The target was a transcriptional regulatory protein from Thermosipho.

Target sequence: MKTNEIKKGEKIFEEGQEANSVYLIKSGEVVVKFGQLEEKLEKNDVIGIESLINENYTESAIAHTDVKLTELTPEEFKELYSGTDVEKKAIKSFTKRTMKLLGWL

Starting nanobody, numbered sequentially along the chain: QVQLVESGGGSVQAGGSLRLSCAASGKTSGIEIMGWFRQAPGKEREGVAALNKRVDATYYADSVKGRFTVSLDNAKNTVYLQMNSLKPEDTALYYCAASENPLALFYLPSSFDYWGQGTQVTVSA

Modelled complex:
């Protein structure tokens, strides 16, 4: 588990990349891009949740502002956040974006 | 091991209603998502509705929003699909499905671990 500082415009991860990390946004805004769509995420949002299910990233994540992230392994995230509101919000957010990508919303 | 048993299918006229039930038995404590898929003749199996127990959320295909309601009876480990304002295009074999993965995608059959045998719904014009 480590803290990453990412400058505005820098890529955090890219769609199709092997997903080895989950990231919790501590400050700033991140844009996630999926297909022709995008969504802004902010403090207490989680990105890279695909690593929890051994999938490649299904979206690209780019710092929209300067951003601080906590980087966790899937195991660390499960230990610290299972059953929490952070996890619940992350699952809902990811499911919603995936539904939009596939034309279900 | 989880067993899913559907019931409540049948034939109705357009505009009618049906309520499907799916009882889960066995090692059900690990189930995070329960939901419904359907397959019409000559078409791919598609997601209809699902309930994610981990996050207490429901999801619906656009084609059924406002007409179908998914619900859960926790005491009976039974998920229901209330189908109102039925249309001929709702005619299909309806499957109950369950997953132990809270990230299972209700529109993606491969993300579900357990399946029922299906119950037929036929809607005549």
């Amino acid at each position: 588990m480590k803290t990453n500082e990412i400058k505005k415009g820098e890529k955090i991860f890219e769609e199709g990349q092997e997903a080895n990390s989950v990231y919790l946004i501590k400050s700033g805004e991140v844009v996630v891009k999926f297909g022709q769509l995008e969504e802004k995420l902010e403090k207490n949002d989680v990105i890279g949740i695909e690593s929890l299910i051994n999938e490649n990233y299904t979206e690209s994540a780019i710092a929209h502002t300067d951003v601080k992230l906590t980087e966790l392994t899937p195991e660390e995230f499960k230990e610290l956040y299972s059953g929490t509101d952070v996890e619940k919000k992350a699952i809902k957010s990811f499911t919603k974006r995936t539904m939009k990508l596939l034309g279900w919303l | 091991q989880v067993q899913l048993v559907e019931s409540g299918g049948g034939s109705v006229q357009a505009g009618g209603s049906l309520r499907l039930s799916c009882a889960a038995s066995g090692k059900t404590s690990g189930i995070e998502i329960m939901g419904w898929f359907r397959q019409a003749p000559g078409k791919e199996r598609e997601g209809v509705a699902a309930l994610n127990k981990r996050v207490d959320a429901t999801y619906y295909a656009d084609s059924v929003k406002g007409r179908f309601t998914v619900s859960l009876d926790n005491a009976k480990n039974t998920v229901y699909l209330q189908m109102n304002s039925l249309k001929p295009e709702d005619t299909a074999l309806y499957y109950c499905a369950a997953s132990e993965n809270p990230l299972a995608l209700f529109y993606l059959p491969s993300s579900f671990d357990y399946w029922g045998q299906g119950t037929q719904v036929t809607v005549s014009a």

All structures and changes in binding described here were predicted by computation, and none was measured.

Step 1 made the mutation L105→N in the binder's CDR3, and it ranked worse than the starting design. The leucine had rested against target T98, whereas the asparagine variant could not be placed reliably on the target. A polar amide was probably a poor substitute for a nonpolar contact. The starting design remained the baseline, the best design so far.

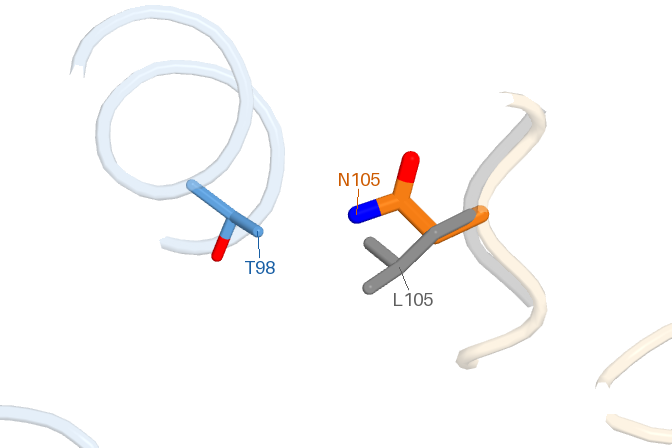
L105→N is overlaid on the earlier pose beside target T98, with the old side chain in gray, the new one in orange and target residues in blue. The close-ups each come from a single predicted structure, whose polar contacts are dashed; some don't hold up in repeat predictions, and the text doesn't count them.

Step 2 combined R54→L in CDR2 with P102→A in CDR3, and also ranked worse. Binder R54 had formed a salt bridge with target E87, while P102 only grazed target I91. No dependable binding arrangement emerged for the variant. Leucine cannot pair with a charge, and removing proline may have loosened the loop, but the effects could not be separated.

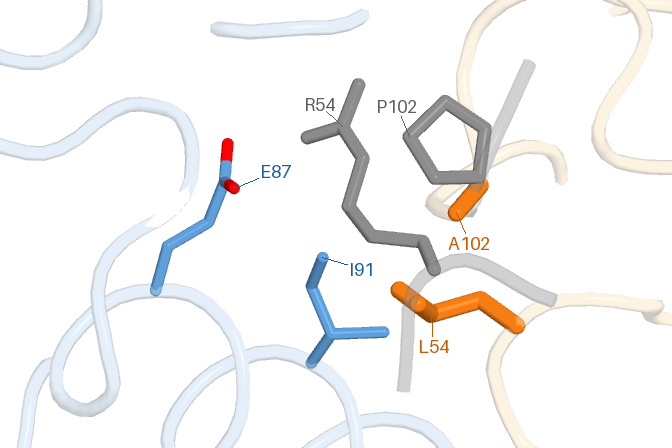
R54→L and P102→A are shown with target E87 and I91.

In step 3, R54→Y and the CDR3 mutation Y107→F together ranked better and became the baseline. In place of the salt bridge, Y54 hydrogen-bonded to target E87 and the backbone of G83, and lay against E87, K88 and I91. F107 kept the old tyrosine's contacts with target T98, L102 and W104, though not M99, so a ring without a hydroxyl seemed sufficient for that largely nonpolar patch. Neither mutation could be credited alone.

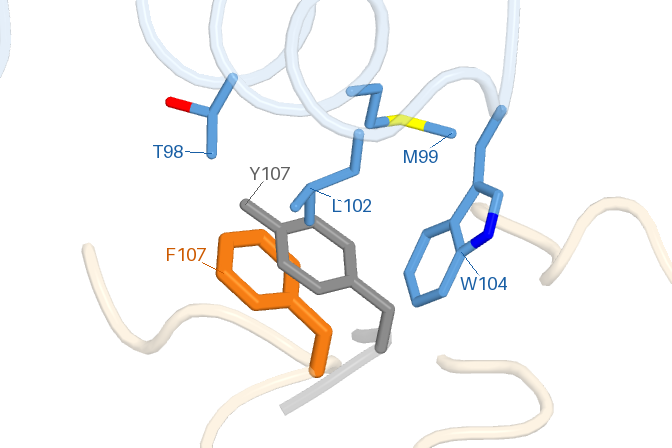
Y107→F is shown among target T98, M99, L102 and W104.

Step 4 introduced N101→D and L103→Y in CDR3. The pair ranked better and was carried forward. L103 had sat among target I49, L52, I53 and I91. The tyrosine kept L52 and I91 and also reached E87, with which it formed a hydrogen bond. Its ring and hydroxyl plausibly suited a hydrophobic patch with an acidic edge. D101 brushed target L52 and I53, much as N101 had brushed I53, and binder L105 gained contacts with target I53 and F94.

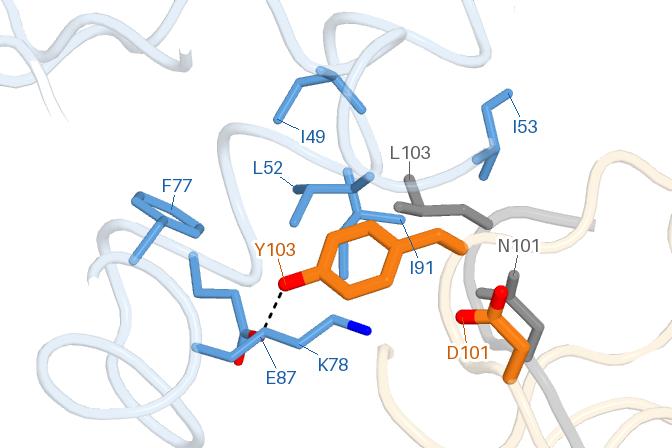
L103→Y and N101→D are shown with target residues including L52, I53, E87 and I91.

Step 5 paired Y59→F in CDR2 with F106→Y in CDR3, and ranked far worse than the baseline. Y59 had leaned on target T95 and M99, and F106 on M99 and W104. The variant's position on the target was uncertain, leaving open whether the cost came from removing a hydroxyl at 59, adding one beside nonpolar residues at 106, or both.

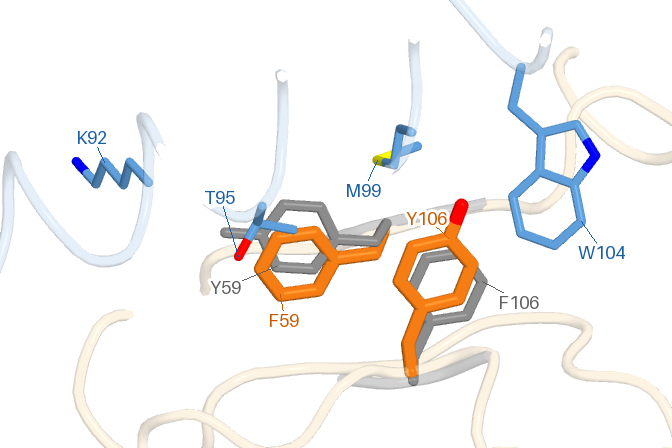
F106→Y and Y59→F are overlaid on the earlier pose near target T95, M99 and W104.

With D101→N, step 6 restored the original residue and ranked better, setting a new baseline. Where aspartate had only skimmed the surface, asparagine hydrogen-bonded to the backbone of target L52. An amide can donate a hydrogen to a backbone carbonyl and a carboxylate cannot, which may explain the preference. Binder L105 also gained contact with target T95, and binder L108 with target E55. In hindsight, L103→Y was the likely source of the gain in step 4.

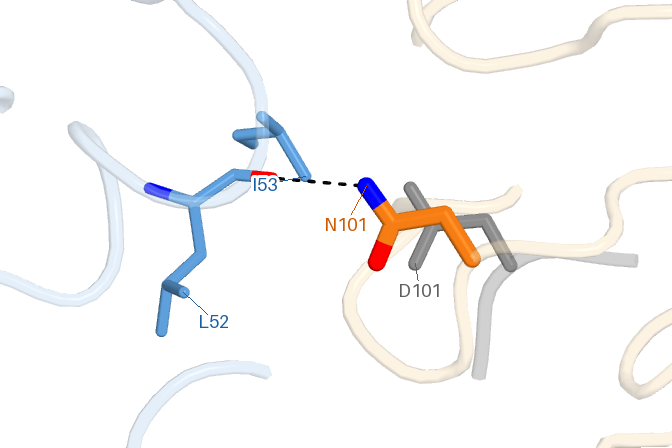
D101→N is shown beside target L52 and I53.

F106→R, in step 7, ranked far worse. The phenylalanine had lain against target M99 and W104, and with arginine there was no credible model of the complex. Methionine and tryptophan make good partners for an aromatic ring, but probably offered too little to repay stripping water from a charged group.

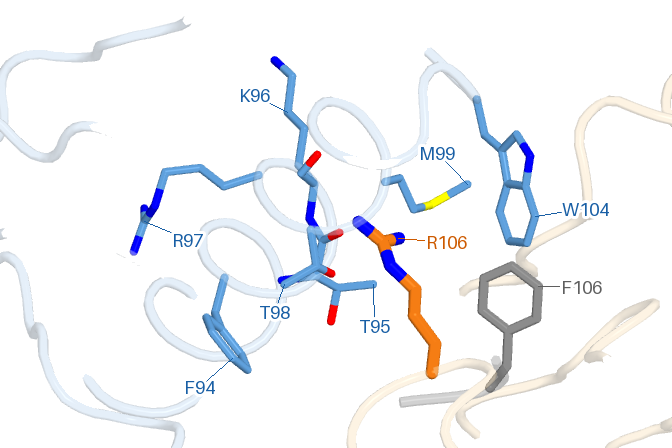
F106→R is overlaid on the earlier pose among target residues including T98, M99 and W104.

Step 8 tried Y54→W, which ranked far worse too. Tryptophan still hydrogen-bonded to target E87 and touched both E87 and G83, but it lost the bond to the G83 backbone and the packing against K88 and I91. The bulkier ring system apparently could not settle along this helix as tyrosine had.

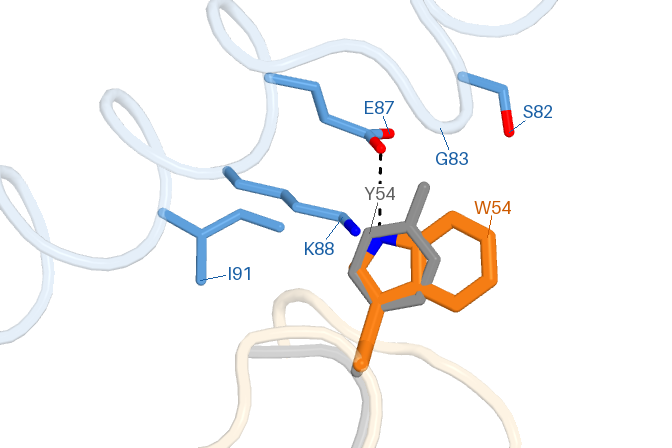
Y54→W is shown with target S82, G83, E87, K88 and I91.

In step 9, Y54→D came with P102→I, and the result ranked far worse. No trustworthy placement was found, so the fate of the Y54 contacts and of proline's light touch on target I91 was unknown. Repulsion between aspartate and target E87 was a reasonable suspect, although replacing the proline may also have reshaped CDR3.

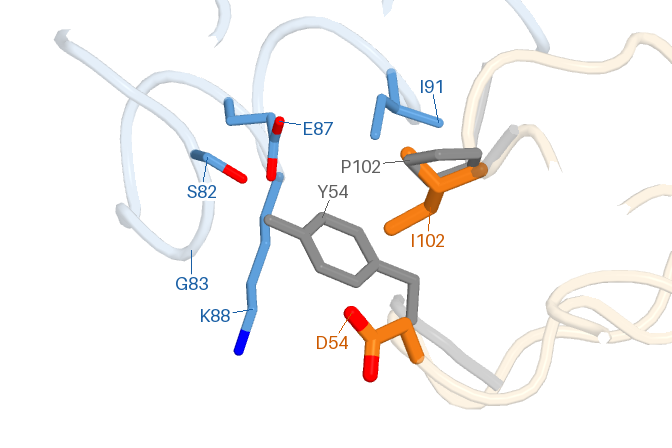
Y54→D and P102→I are shown near target G83, E87, K88 and I91.

The mutation in step 10, Y103→W, ranked worse. In the baseline, Y103 occupied a pocket lined by target I49, L52, F77, K78, E87 and I91, and hydrogen-bonded to E87. Tryptophan retained most of that packing but gave up K78 and the hydrogen bond, while binder L105 lost target T95. Aromatic bulk seemed to supply only part of what tyrosine offered.

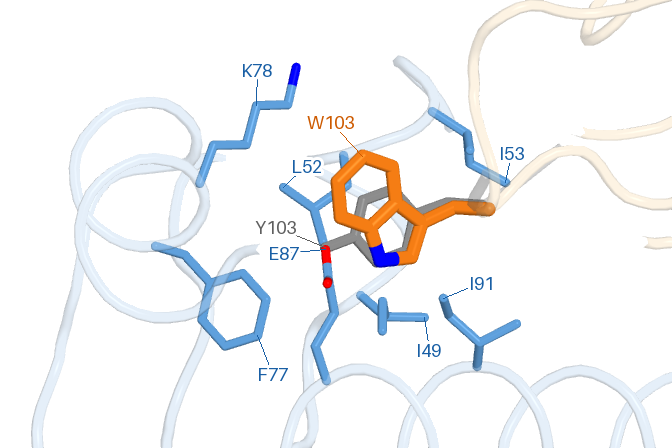
Y103→W is shown among target I49, L52, F77, K78, E87 and I91.

Step 11 made L105→F and L108→G in CDR3, and ranked far worse. Of the leucine's target partners I53, F94 and T95, F105 kept only T95. G108 lost target E55 and merely grazed L102. The whole binder shifted: Y103 and F106 moved onto target I53 and F106 also met F94, but framework residues A61 and D62 left target W104, and N101 lost its bond to L52. Extra bulk at 105, a more flexible backbone at 108, or both may have unseated the loop.

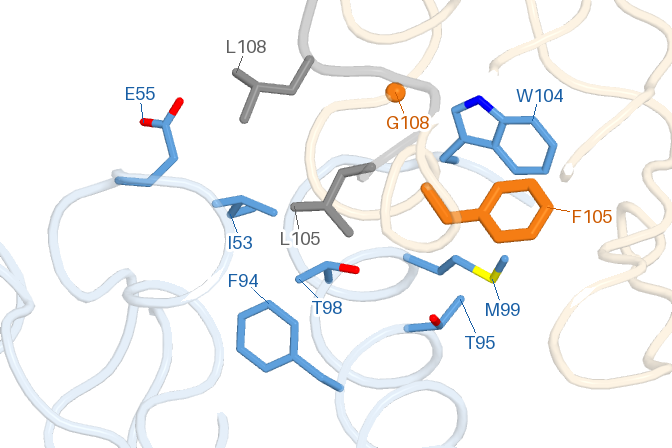
L105→F and L108→G are shown with target residues including I53, E55, F94 and T95.

Y54→W and Y103→R were combined in step 12, and the design ranked far worse. Both tyrosines had hydrogen-bonded to target E87, and without them the binder had no well-defined position. Since Y54→W had already been costly alone, the arginine's share was unclear, though its charge may have been ill suited to a mostly hydrophobic pocket.

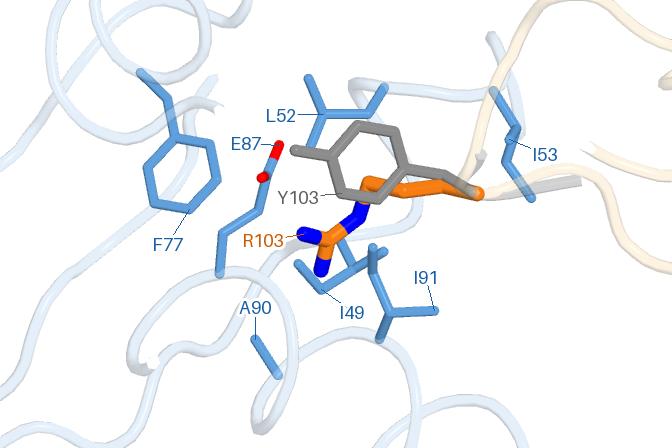
Y103→R is overlaid on the earlier pose near target I49, L52, F77, E87 and I91.

Step 13, with Y103→L and L105→G, likewise ranked far worse. The modelled complex was too uncertain to read contacts from. Leucine at 103 could not supply the hydrogen bond to target E87, and glycine at 105 had no side chain to set against I53, F94 and T95. Together they probably weakened neighboring anchors of CDR3.

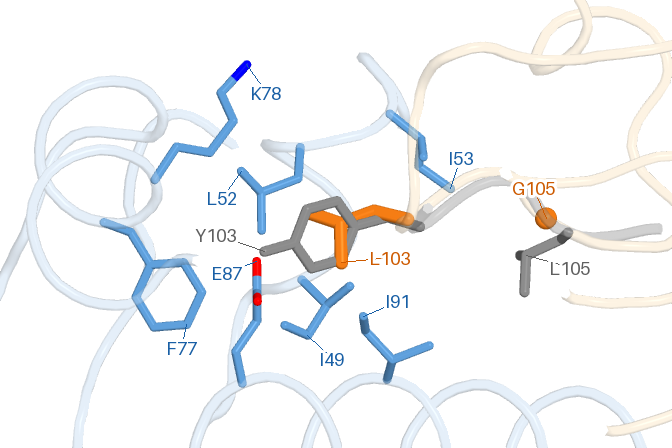
Y103→L and L105→G are overlaid on the earlier pose near target L52, I53, E87 and I91.

Made alone in step 14, Y103→I ranked far worse. Isoleucine found hydrophobic company in target I49, L52, I53, I91 and F94, but no longer reached F77, K78 or E87. Elsewhere in the loop, N101 lost its bond to target L52, L105 left T95 and L108 left E55. This suggested that the longer tyrosine also helped hold its neighbors in place.

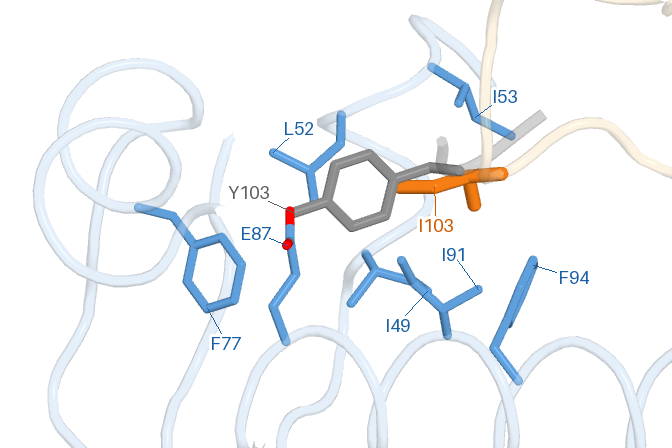
Y103→I is shown among target I49, L52, I53, F77, E87, I91 and F94.

Step 15 changed CDR2 with N52→T and ranked worse. The asparagine had made only glancing contact with target I91, and threonine made no lasting contact with the target. Binder Y54, however, lost its packing against target K88, so N52 may have mattered indirectly by supporting the shape of the loop.

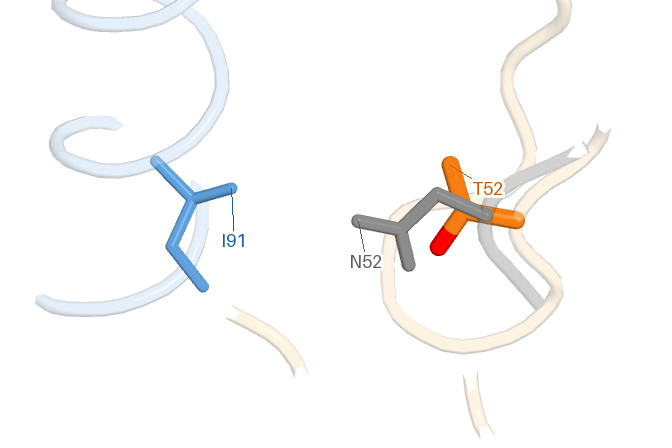
N52→T is shown beside target I91.

Step 16 brought together Y103→M and S110→G in CDR3, a pair that ranked far worse. Methionine held on to target I49, L52 and I91 but not F77, K78 or E87, and glycine gave up serine's faint contact with target E55. Once again binder N101 lost its backbone bond and L105 lost target T95. The resemblance to step 14 pointed toward position 103, although S110→G could have contributed.

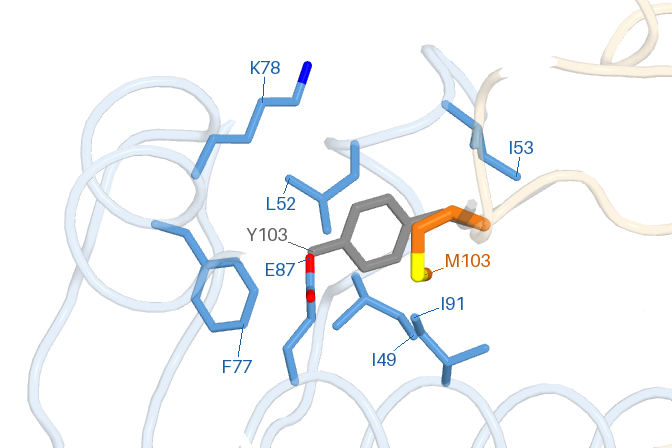
Y103→M is shown with target I49, L52, F77, K78, E87 and I91.

In step 17, Y54→R restored the starting residue, ranked better and became the baseline. Arginine exchanged the tyrosine's hydrogen bonds and packing for a salt bridge with target E87, and binder L105 lost contact with target T95. Charge pairing was apparently worth more here than broader contact. This also hinted that Y107→F had driven the gain in step 3, though position 103 had changed in between.

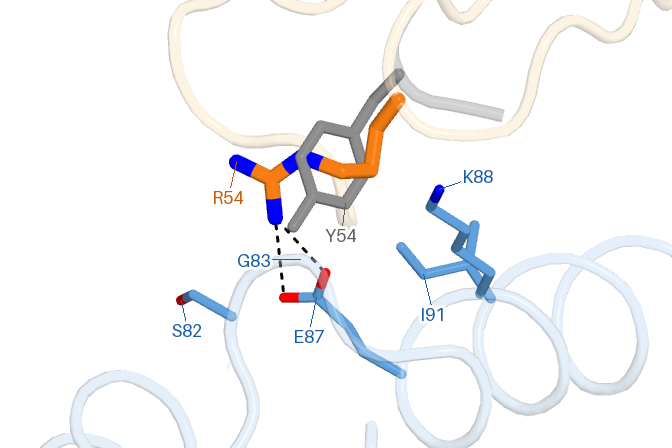
Y54→R is shown with target S82, G83, E87, K88 and I91.

Step 18 joined V55→D in CDR2 to F107→L in CDR3. It ranked far worse, and the baseline stood. V55 had nestled against target K88, I91 and K92, and F107 against T98, L102 and W104, but the variant had no convincing fit. Despite the nearby lysines, aspartate may have been unwelcome beside I91, and leucine may have covered less of the ring's patch. Either could have caused the drop.

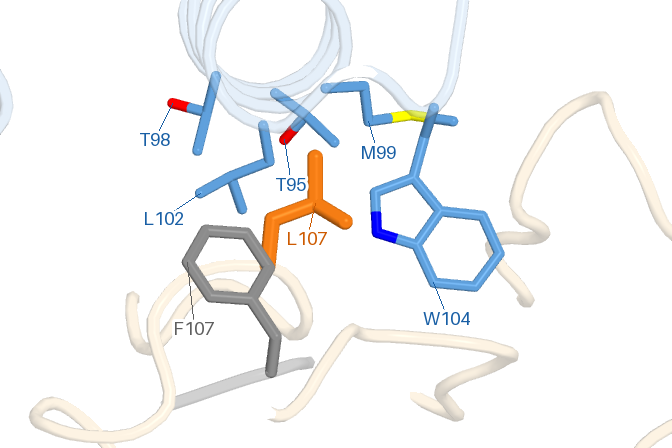
F107→L is shown with target T95, T98, M99, L102 and W104.

The best design overall was the one from step 17. It ranked far better than the start and had a confidently predicted interface, yet differed only by L103→Y and Y107→F.

Final sequence: QVQLVESGGGSVQAGGSLRLSCAASGKTSGIEIMGWFRQAPGKEREGVAALNKRVDATYYADSVKGRFTVSLDNAKNTVYLQMNSLKPEDTALYYCAASENPYALFFLPSSFDYWGQGTQVTVSA

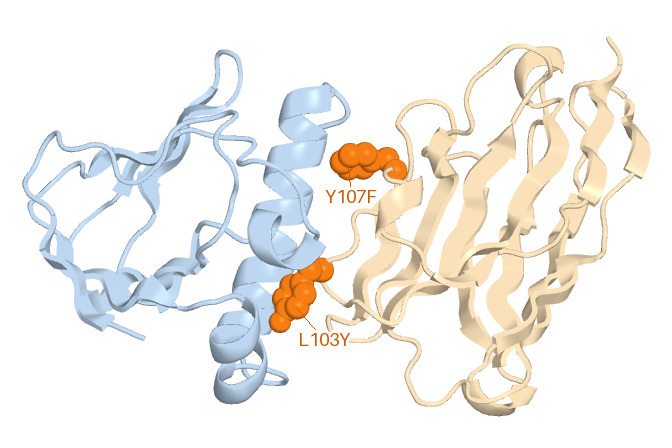
The whole final complex is shown with the target in pale blue, the binder in pale orange and the side chains from L103→Y and Y107→F as orange spheres.

The predictions favored a binder that laid hydrophobic CDR3 side chains across the target's helices and gave target E87 polar partners. The clearest preference was for tyrosine at binder position 103, which packed among target I49, L52, F77, K78 and I91 while hydrogen-bonding to E87. Tryptophan ranked worse there and isoleucine far worse. At 54, an arginine paired with E87 was preferred to tyrosine, and tyrosine to tryptophan. At 101, asparagine bonded to the backbone of target L52 was preferred to aspartate.

The rest of the favored interface was mainly packing. Binder L105 sat on target I53, F94 and T98, F106 on M99 and W104, and F107 on T98, L102 and W104. Around them, binder V55 met target K88, I91 and K92, Y59 met T95, L108 met E55, and framework A61 and D62 met W104. Positions 55, 59, 107 and 108 were changed only alongside others, and the framework pair never, so their individual needs were less certain. The predictions argued against a polar amide at 105, a positive charge at 106 and threonine in place of binder N52. On the weaker evidence of paired mutations, they also discouraged aspartate at 54 or 55, replacing P102, and trimming CDR3 side chains to glycine.